Designing a minibinder against a DUF1330 domain-containing protein

The target is a DUF1330 domain-containing protein from Myxococcota.

Target sequence: MRRMTIVRLVGLQVTDESSYAEYRRLMAPLLEREGGSFGVDVRVSEVLRPSGKRINRLFTLEFPDEAALDRFFGDEAYRAIREAHFAPAVVETHILGVLTATP

Starting binder sequence: SAEAYEEAAERMVEKVLEFAQRLAGGADAEVRVVRLPANGNPDDEDPDTVGVYFDMTPEQREELLSEMTPEERAVFEQVERIVAAR

Computed backbone of the complex, before any changes:
Amino acid sequence: MRRMTIVRLVGLQVTDESSYAEYRRLMAPLLEREGGSFGVDVRVSEVLRPSGKRINRLFTLEFPDEAALDRFFGDEAYRAIREAHFAPAVVETHILGVLTATP
Amino acid sequence: SAEAYEEAAERMVEKVLEFAQRLAGGADAEVRVVRLPANGNPDDEDPDTVGVYFDMTPEQREELLSEMTPEERAVFEQVERIVAAR
């Protein structure tokens, strides 16, 4: 059992829910193959003290190590899925934090 | 330090989101995002640190806080003050 994971906290502004849902469906097995998972996944009703950033979805994306993260995001099949379904669905992407989970 | 603050804020966010999901019971959980000044600096015009919040009963709030360290609670209370000042 791994005692350290890479956790990315991500905020998105999603404008096409059906395309985003298709992205999530198609990427899930590729994520799982690398040992990755979504941790929490919530909707955002409001952003207080905004600096022009829009966010309506917030989630954590977890990987067992940086190599798994790099393989997932660098995978040609993933990149094709992202371009086809994520790019049209999401107008803002914010990486809000990166941390390692403690044992 | 700024690194310790960021780590506490990130751990606080994870705990609040997990709690919100637990309370939603399979329905979509919904939160507010609050932008926090880095290292507590009120003049930060472009803060990278985030907090999250949702309305809770006093009993739910106590349960949530019992899962936090003192450092995480301090950041959560800062979020509450920002929400209240709005």
């Amino acid at each position: 059992m791994r005692r350290m994971t890479i956790v990315r906290l991500v905020g998105l502004q999603v404008t096409d829910e059906s395309s985003y849902a298709e992205y999530r469906r198609l990427m899930a097995p590729l994520l799982e193959r690398e040992g990755g998972s979504f941790g929490v996944d919530v909707r955002v009703s409001e952003v207080l003290r905004p600096s022009g950033k829009r966010i309506n979805r917030l989630f954590t994306l977890e990987f067992p190590d940086e190599a798994a993260l790099d393989r997932f995001f660098g995978d040609e099949a993933y990149r094709a899925i992202r371009e086809a379904h994520f790019a049209p669905a999401v107008v803002e992407t914010h990486i809000l934090g990166v941390l390692t989970a403690t044992p | 330090s700024a690194e310790a603050y960021e780590e506490a804020a990130e751990r606080m966010v994870e705990k609040v989101l997990e709690f919100a999901q637990r309370l939603a019971g399979g329905a979509d959980a919904e939160v507010r995002v609050v932008r926090l000044p880095a290292n507590g600096n009120p003049d930060d015009e472009d803060p990278d640190t985030v907090g999250v919040y949702f309305d809770m009963t006093p009993e739910q709030r106590e349960e949530l806080l019992s899962e936090m360290t003192p450092e995480e609670r301090a950041v959560f209370e800062q979020v509450e003050r920002i929400v209240a000042a709005r």

Every structure and binding outcome here is a computer prediction, and none has been measured in an experiment.

Trial 1. What does Leu17→Trp, in the binder's first helix, do to the starting design? Result: Predicted binding is much weaker. Leu17 rests against a hydrophobic patch formed by the target's Val40, Val42 and Leu58, but with tryptophan there the complex cannot be modelled reliably. The large double ring probably does not fit the space leucine fills. The starting design remains the baseline.

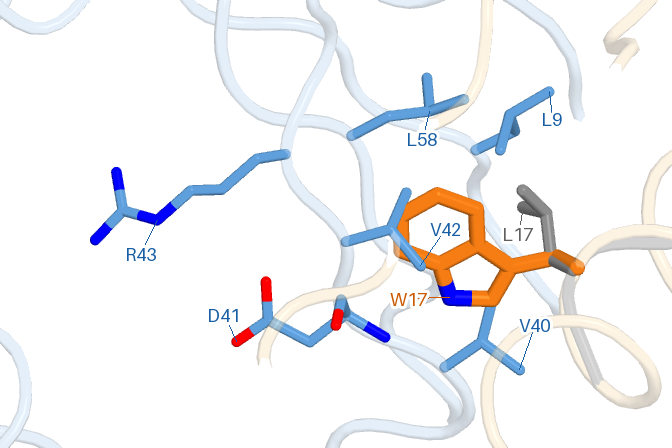
Leu17→Trp laid onto the starting pose near the target's Val40, Val42 and Leu58, with the old side chain gray, the new one orange and target residues blue. Throughout, dashed lines are the polar contacts of just the one model drawn; some don't hold up in repeat predictions, and the text doesn't count them.

Trial 2. How does Leu17→Phe fare at the same position? Result: Predicted affinity is again far lower, and the edit is dropped. No trustworthy pose emerges, so there are no new contacts to inspect. Since both aromatic replacements are hydrophobic, the likely issue is shape: this patch seems to suit a branched aliphatic chain better than a rigid ring.

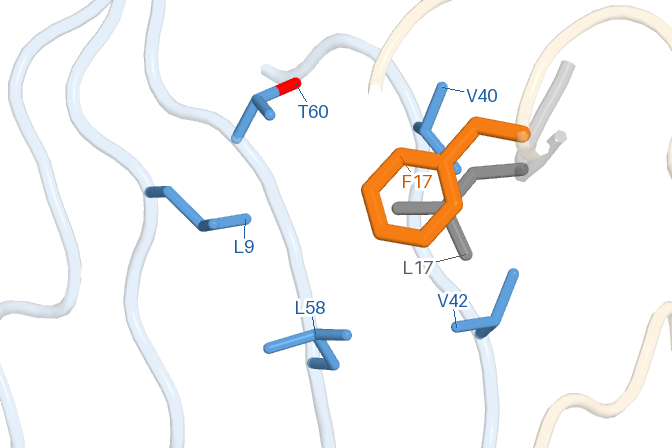
Leu17→Phe beside the target's Val40, Val42 and Leu58.

Trial 3. What follows from Ala2→Glu + Arg35→Trp, in the binder's first helix and first strand? Result: Predicted binding is stronger, and this becomes the baseline. Arg35 lay against the target's Arg49 and close to Lys53, a like charge. Trp35 gives up a backbone hydrogen bond to the target's Leu48, but spreads over Ser51, Lys53, Ile55, His94 and Leu96 and hydrogen-bonds to the Lys53 backbone. The binder's Asp46 also gains a salt bridge to that lysine. Relieving repulsion while covering nonpolar surface is a plausible explanation, as position 2 makes no lasting contact, though the edits are not tested separately.

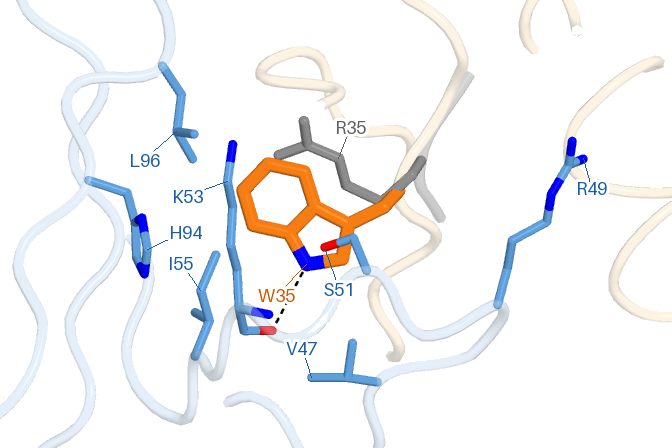
Arg35→Trp among the target's Arg49, Ser51, Lys53, Ile55, His94 and Leu96.

Trial 4. What about Asp28→Asn + Pro42→Asp, both in binder loops? Result: Predicted affinity is about the same, so the baseline stands. Asn28 loses the salt bridge that aspartate made with the target's Arg43, while the binder's Asp42 forms one with Arg49 where proline had no regular partner. Trp35 also loses its contact with the target's Ser51 and its hydrogen bond to Lys53. The gains and losses may simply cancel.

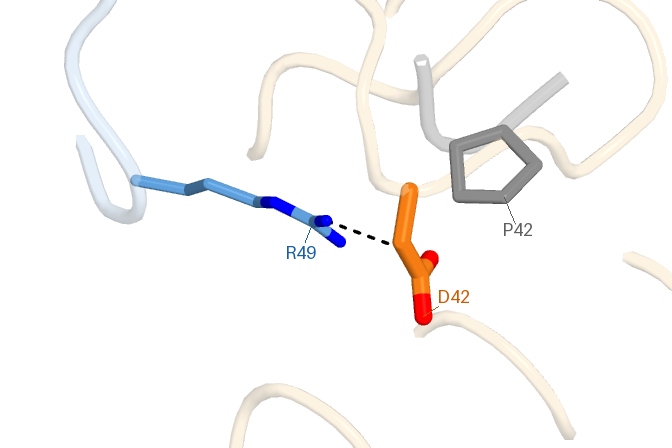
Pro42→Asp near the target's Arg49.

Trial 5. How does the binder respond to Val34→Phe + Asn41→Asp, in its first strand and the following loop? Result: The pair weakens predicted binding and is not kept. Phe34 touches the target's Leu48 as well as Arg49, which valine already reached, and the binder's position 41 stays out of contact. Elsewhere, binder residues Glu10, Val13 and Val33 lose touch with the target's Gly97, Leu9 and Val47, respectively. A local gain may be costing fit across the wider interface.

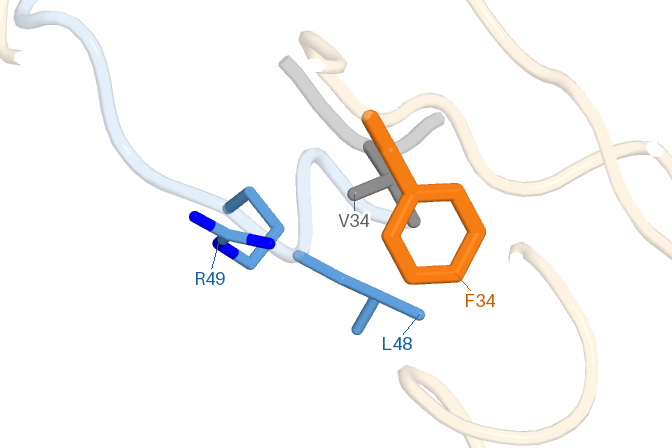
Val34→Phe beside the target's Leu48 and Arg49.

Trial 6. Where does Glu18→Ile + Val33→Trp, in the first helix and first strand, take the design? Result: Predicted affinity falls sharply, and both edits are discarded. Ile18 meets the target's Val40 just as glutamate did. Trp33 keeps valine's contacts with the target's Val44 and Val47 and its backbone bonds to Glu46 and Leu48, and extends to Ile55, Leu58 and Leu96. However, the binder's Trp35 loses its His94 contact and its hydrogen bond to Lys53. The two tryptophans may compete for space, although a cost from Ile18 cannot be excluded.

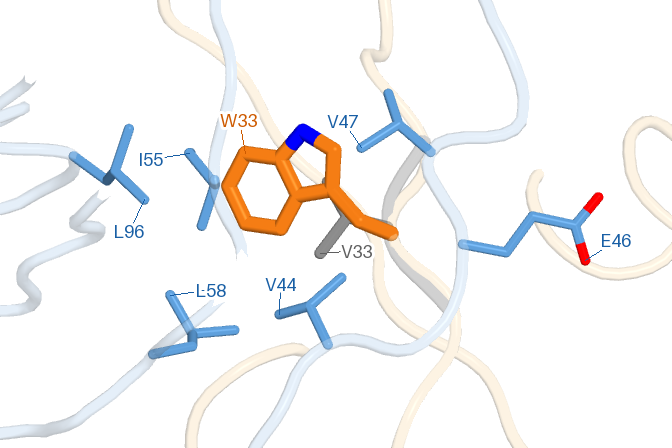
Val33→Trp with the target's Val44, Val47, Ile55, Leu58 and Leu96.

Trial 7. What happens with Val50→Tyr + Arg86→Ser, in the binder's second strand and at its C-terminus? Result: Binding is predicted to be weaker, leaving the baseline in place. Tyr50 lies against the target's Leu96, as valine did, without finding another partner. Ser86 gives up arginine's salt bridge to the target's Glu46 and only grazes Leu48. Trp35 also loses its Ile55 contact and its bond to Lys53. Either the missing charge pair or crowding by tyrosine could be responsible.

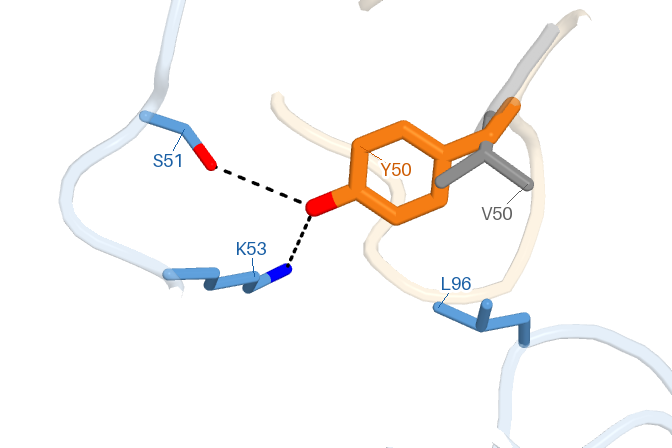
Val50→Tyr near the target's Ser51, Lys53 and Leu96.

Trial 8. What is the effect of Glu30→Leu, in the binder's first strand? Result: Predicted binding is essentially unchanged, and glutamate stays. Leucine keeps the contacts with the target's Arg43 and Ser45 and adds Val44. Glu30 had no salt bridge to lose, which may be why its charge is dispensable.

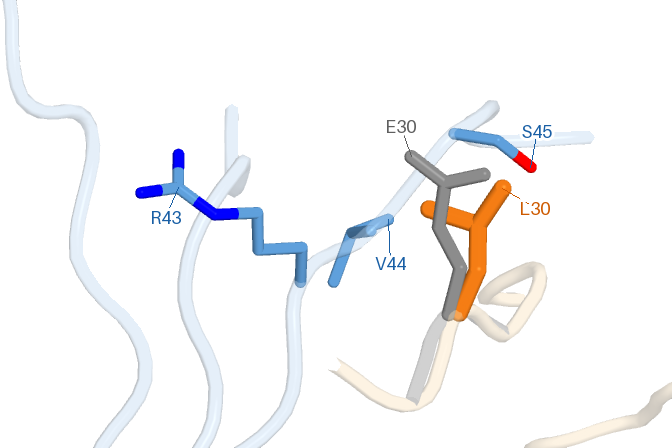
Glu30→Leu alongside the target's Arg43, Val44 and Ser45.

Trial 9. And what does Glu10→Leu do in the first helix? Result: Predicted affinity is higher, and Leu10 joins the baseline. Glutamate sat against the target's Gly97 and Leu99, which offer no opposite charge. Leucine retains those contacts and adds the target's Leu9, while the binder's Arg11 now reaches Leu99, though Glu30 and Trp35 shed some contact. This edit acts alone, and the likely benefit is that a hydrophobic side chain replaces a carboxylate on a nonpolar surface.

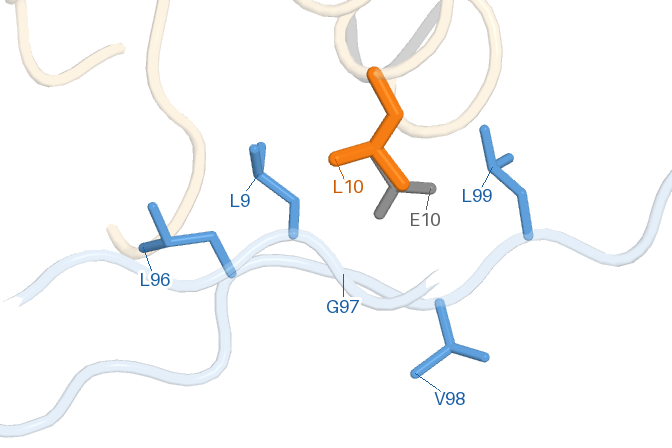
Glu10→Leu facing the target's Leu9, Gly97 and Leu99.

Trial 10. How do Gln21→Tyr + Glu30→Arg, in the first helix and first strand, compare with the baseline? Result: Predicted binding weakens, so neither is carried forward. Tyr21 touches the target's Val40 and Asp41, but lacks glutamine's Val42 contact and its hydrogen bond to the Asp41 backbone. Arg30 puts a positive charge beside the target's Arg43, whose salt bridge with the binder's Asp28 disappears. Lost hydrogen bonding and charge repulsion could both contribute.

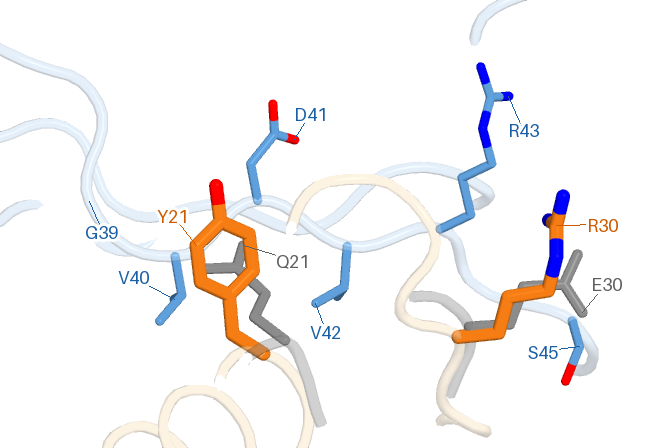
Gln21→Tyr + Glu30→Arg near the target's Val40, Asp41, Val42 and Arg43.

Trial 11. What comes of Val33→Tyr on its own, in the first strand? Result: Predicted affinity is lower, and valine is retained. Tyrosine preserves the backbone pairing and reaches the target's Ile55, Leu58 and Leu96, but loses Val44. Meanwhile the binder's Trp35 comes away from Ser51 and Ile55, and Leu10 from Leu9. Both aromatics tried at position 33 disturb Trp35, suggesting that a compact residue here leaves its neighbor room to settle.

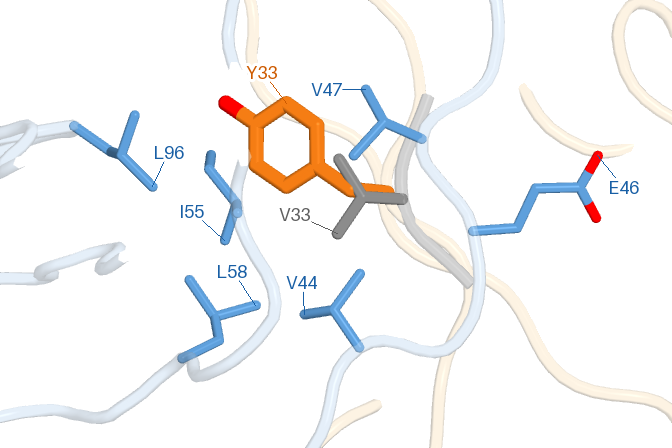
Val33→Tyr with the target's Val44, Val47, Ile55, Leu58 and Leu96.

Trial 12. What do the binder loop edits Asp28→Leu + Asp48→Asn bring? Result: They strengthen predicted binding and form the new baseline. Leu28 trades the salt bridge with the target's Arg43 for broader contact with Asp41, Val42, Arg43 and Arg57. The nonpolar stems of arginines can make good partners for leucine, whereas an exposed salt bridge is often worth little. Asn48 hydrogen-bonds to the backbone of the target's Ile95, where aspartate only brushed Lys53 and Leu96. Either change could help, and this trial cannot divide the credit.

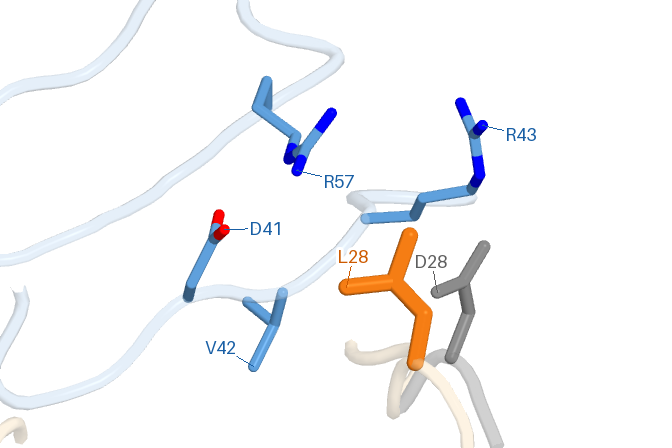
Asp28→Leu beside the target's Asp41, Val42, Arg43 and Arg57.

Trial 13. How does the design fare with Glu3→Ser + Ala27→Pro, in the first helix and the loop after it? Result: Predicted binding is weaker, and the pair is set aside. Neither position touches the target consistently before or after, so direct contacts do not explain this. Proline may constrain the loop, since the neighboring Leu28 loses the target's Val42 and Glu30 loses Arg43. Trp35 also loses its bond to Lys53.

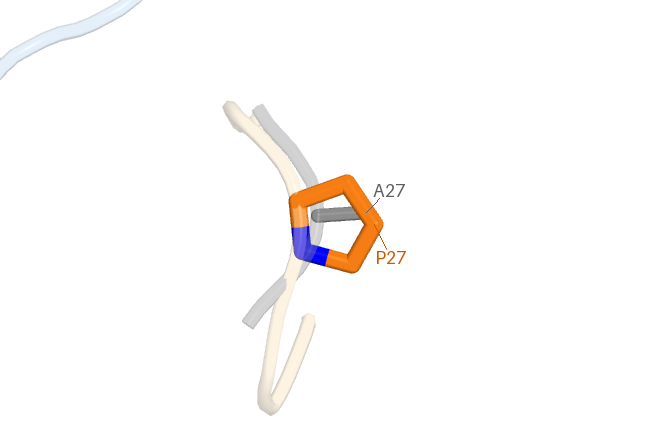
Ala27→Pro, with no target residue close enough to be drawn.

Trial 14. What do Leu28→Asn + Asn48→Asp do in the binder's loops? Result: Predicted affinity drops, and the baseline is unchanged. Asn28 keeps none of leucine's contacts around the target's Arg43 and Arg57, and Asp48 loses the hydrogen bond to Ile95. Both features gained in trial 12 vanish together, so their separate worth remains open.

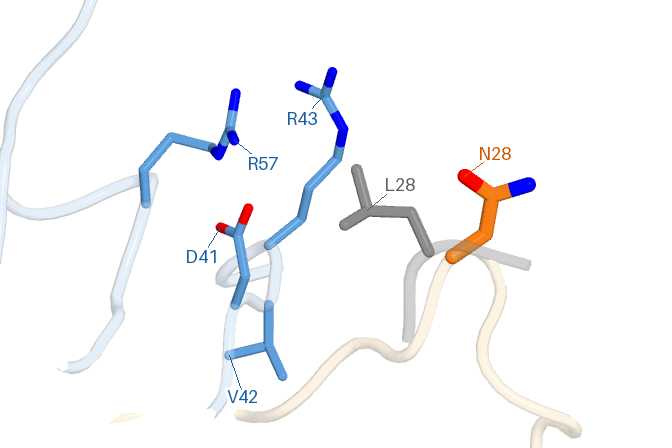
Leu28→Asn near the target's Asp41, Val42, Arg43 and Arg57.

Trial 15. What if the edits are Glu14→Leu + Asn48→Asp, in the first helix and a loop? Result: Predicted binding holds about level, and the edits are not adopted. Leu14 removes a negative charge near the target's Glu62 but only skims Val7, Thr60 and Leu99. Asp48 again loses the bond to Ile95. Set beside trial 14, this suggests that Leu28 matters more than Asn48, although a benefit from Leu14 could be masking the cost of Asp48.

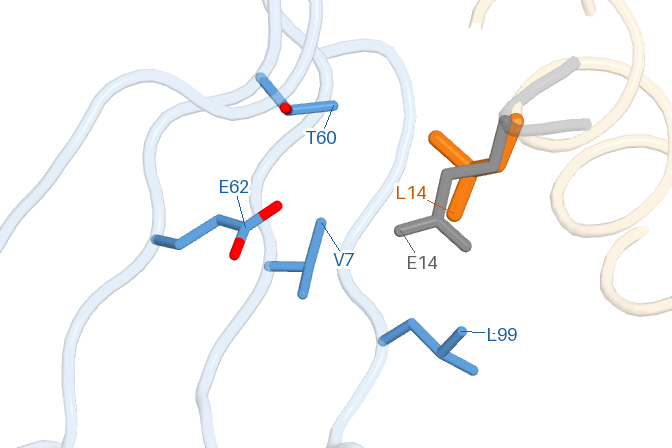
Glu14→Leu near the target's Val7, Thr60, Glu62 and Leu99.

Trial 16. What is the outcome of Ala29→Leu + Glu30→Ser, where the binder's loop enters its first strand? Result: The variant has lower predicted affinity and is dropped. Leu29 keeps the backbone bond to the target's Arg43 but loses alanine's contact with Val42, and Ser30 hardly reaches Arg43 or Ser45. The binder's Gln21 also loses its bond to Asp41. Leucine may be too large for this junction, or serine too short to cover the neighboring surface.

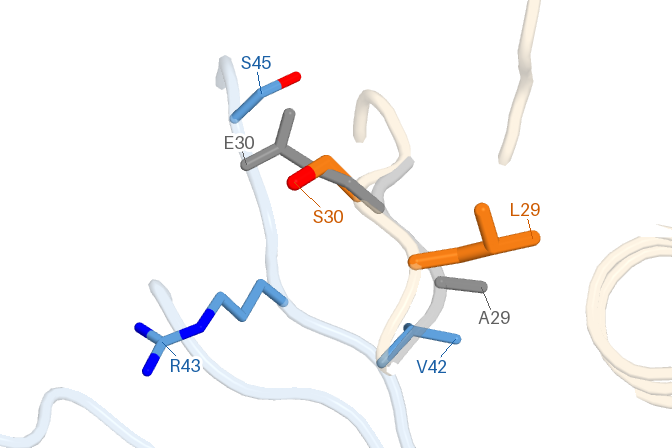
Ala29→Leu + Glu30→Ser beside the target's Val42, Arg43 and Ser45.

Trial 17. What does Val31→Phe do within the first strand? Result: Predicted binding is far weaker, so valine stays. Val31 pairs its backbone with the target's Arg43 and Ser45. Phe31 touches Val42, but its backbone partners become Ser45 and Glu46. The binder's Leu28 loses Val42 and Arg43, and Gln21 loses its bond to Asp41. The ring appears to pry this end of the paired strands out of position.

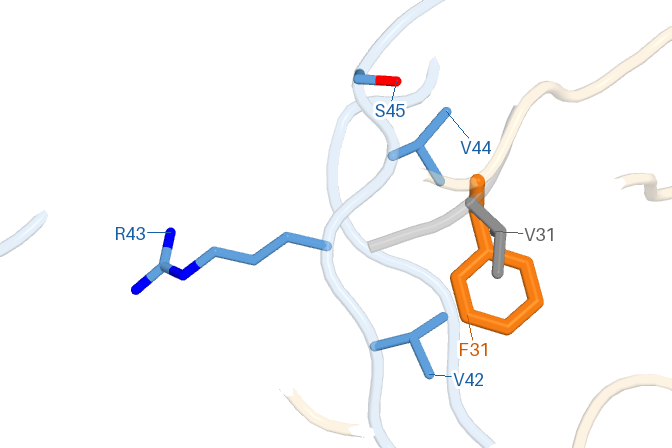
Val31→Phe along the target's Val42, Arg43, Val44 and Ser45.

Trial 18. How about Ala24→Ser, late in the first helix? Result: There is no appreciable change in predicted affinity, and alanine is kept. Neither residue makes sustained contact with the target, so the added hydroxyl presumably has little to gain or disrupt.

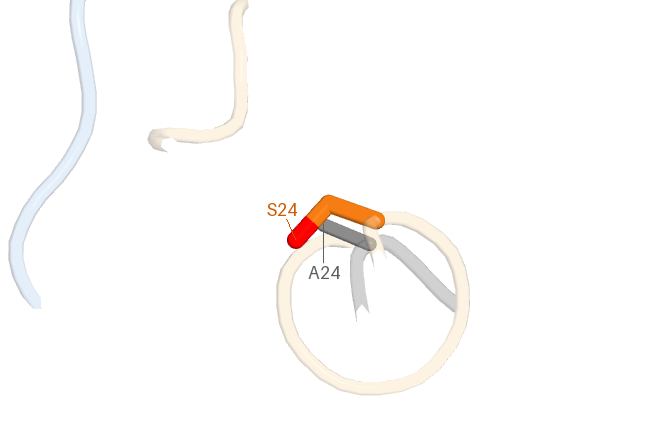
Ala24→Ser, with no target residue near enough to show.

Trial 19. What results from Leu10→Trp + Trp35→Ser, in the first helix and first strand? Result: Predicted binding is weaker, and the baseline is retained. Trp10 adds the target's Val7 and Thr60 to leucine's contacts. Ser35 restores the backbone bond to Leu48 but abandons tryptophan's hold on Ser51, Lys53, Ile55 and Leu96. The binder's Val13, Glu18 and Asn48 also lose contacts. Removing Trp35 is a plausible cause, but Trp10 may also displace the helix.

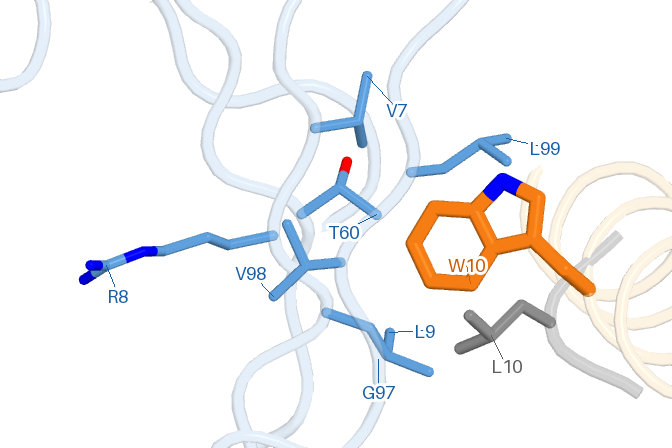
Leu10→Trp among the target's Val7, Leu9, Thr60, Gly97 and Leu99.

The best design overall is the one from trial 12, carrying Ala2→Glu + Glu10→Leu + Asp28→Leu + Arg35→Trp + Asp48→Asn. Its predicted binding is much stronger than that of the starting design, and its interface is modelled with confidence.

Final binder sequence: SEEAYEEAALRMVEKVLEFAQRLAGGALAEVRVVWLPANGNPDDEDPNTVGVYFDMTPEQREELLSEMTPEERAVFEQVERIVAAR

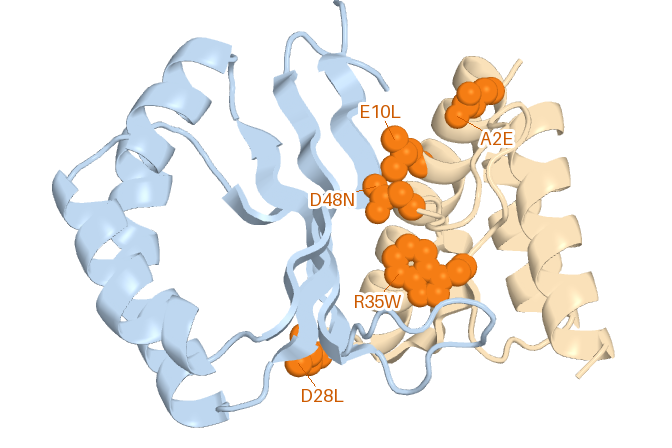
The whole final complex, with the target pale blue, the binder pale orange and the side chains that differ from the start as orange spheres.

What does this target want from a binder? The predictions favor a strand that pairs with the target's backbone from Arg43 to Leu48, with compact valines at binder positions 31 and 33. Beside it, they favor a helix that presents Leu10 to the target's Leu9, Gly97 and Leu99, and Leu17 to Val40, Val42 and Leu58. With support only from combined edits, they also favor Trp35 over the target's Lys53, Ile55 and Leu96, and Leu28 against Arg43 and Arg57.

Polar contacts complete the modelled interface, though none is tested alone. The binder's Gln21 and Asn48 hydrogen-bond to the target's backbone, and its Asp46 and Arg86 form salt bridges with the target's Lys53 and Glu46. Binder position 30 accepts glutamate or leucine.

The predictions argue most clearly against aromatic rings at binder positions 17, 31 and 33, and more tentatively against proline at 27 or positive charges near the target's Arg43 and Lys53. They favor hydrophobic side chains sized to the available space, since extra reach tends not to pay when it unsettles the neighboring contacts.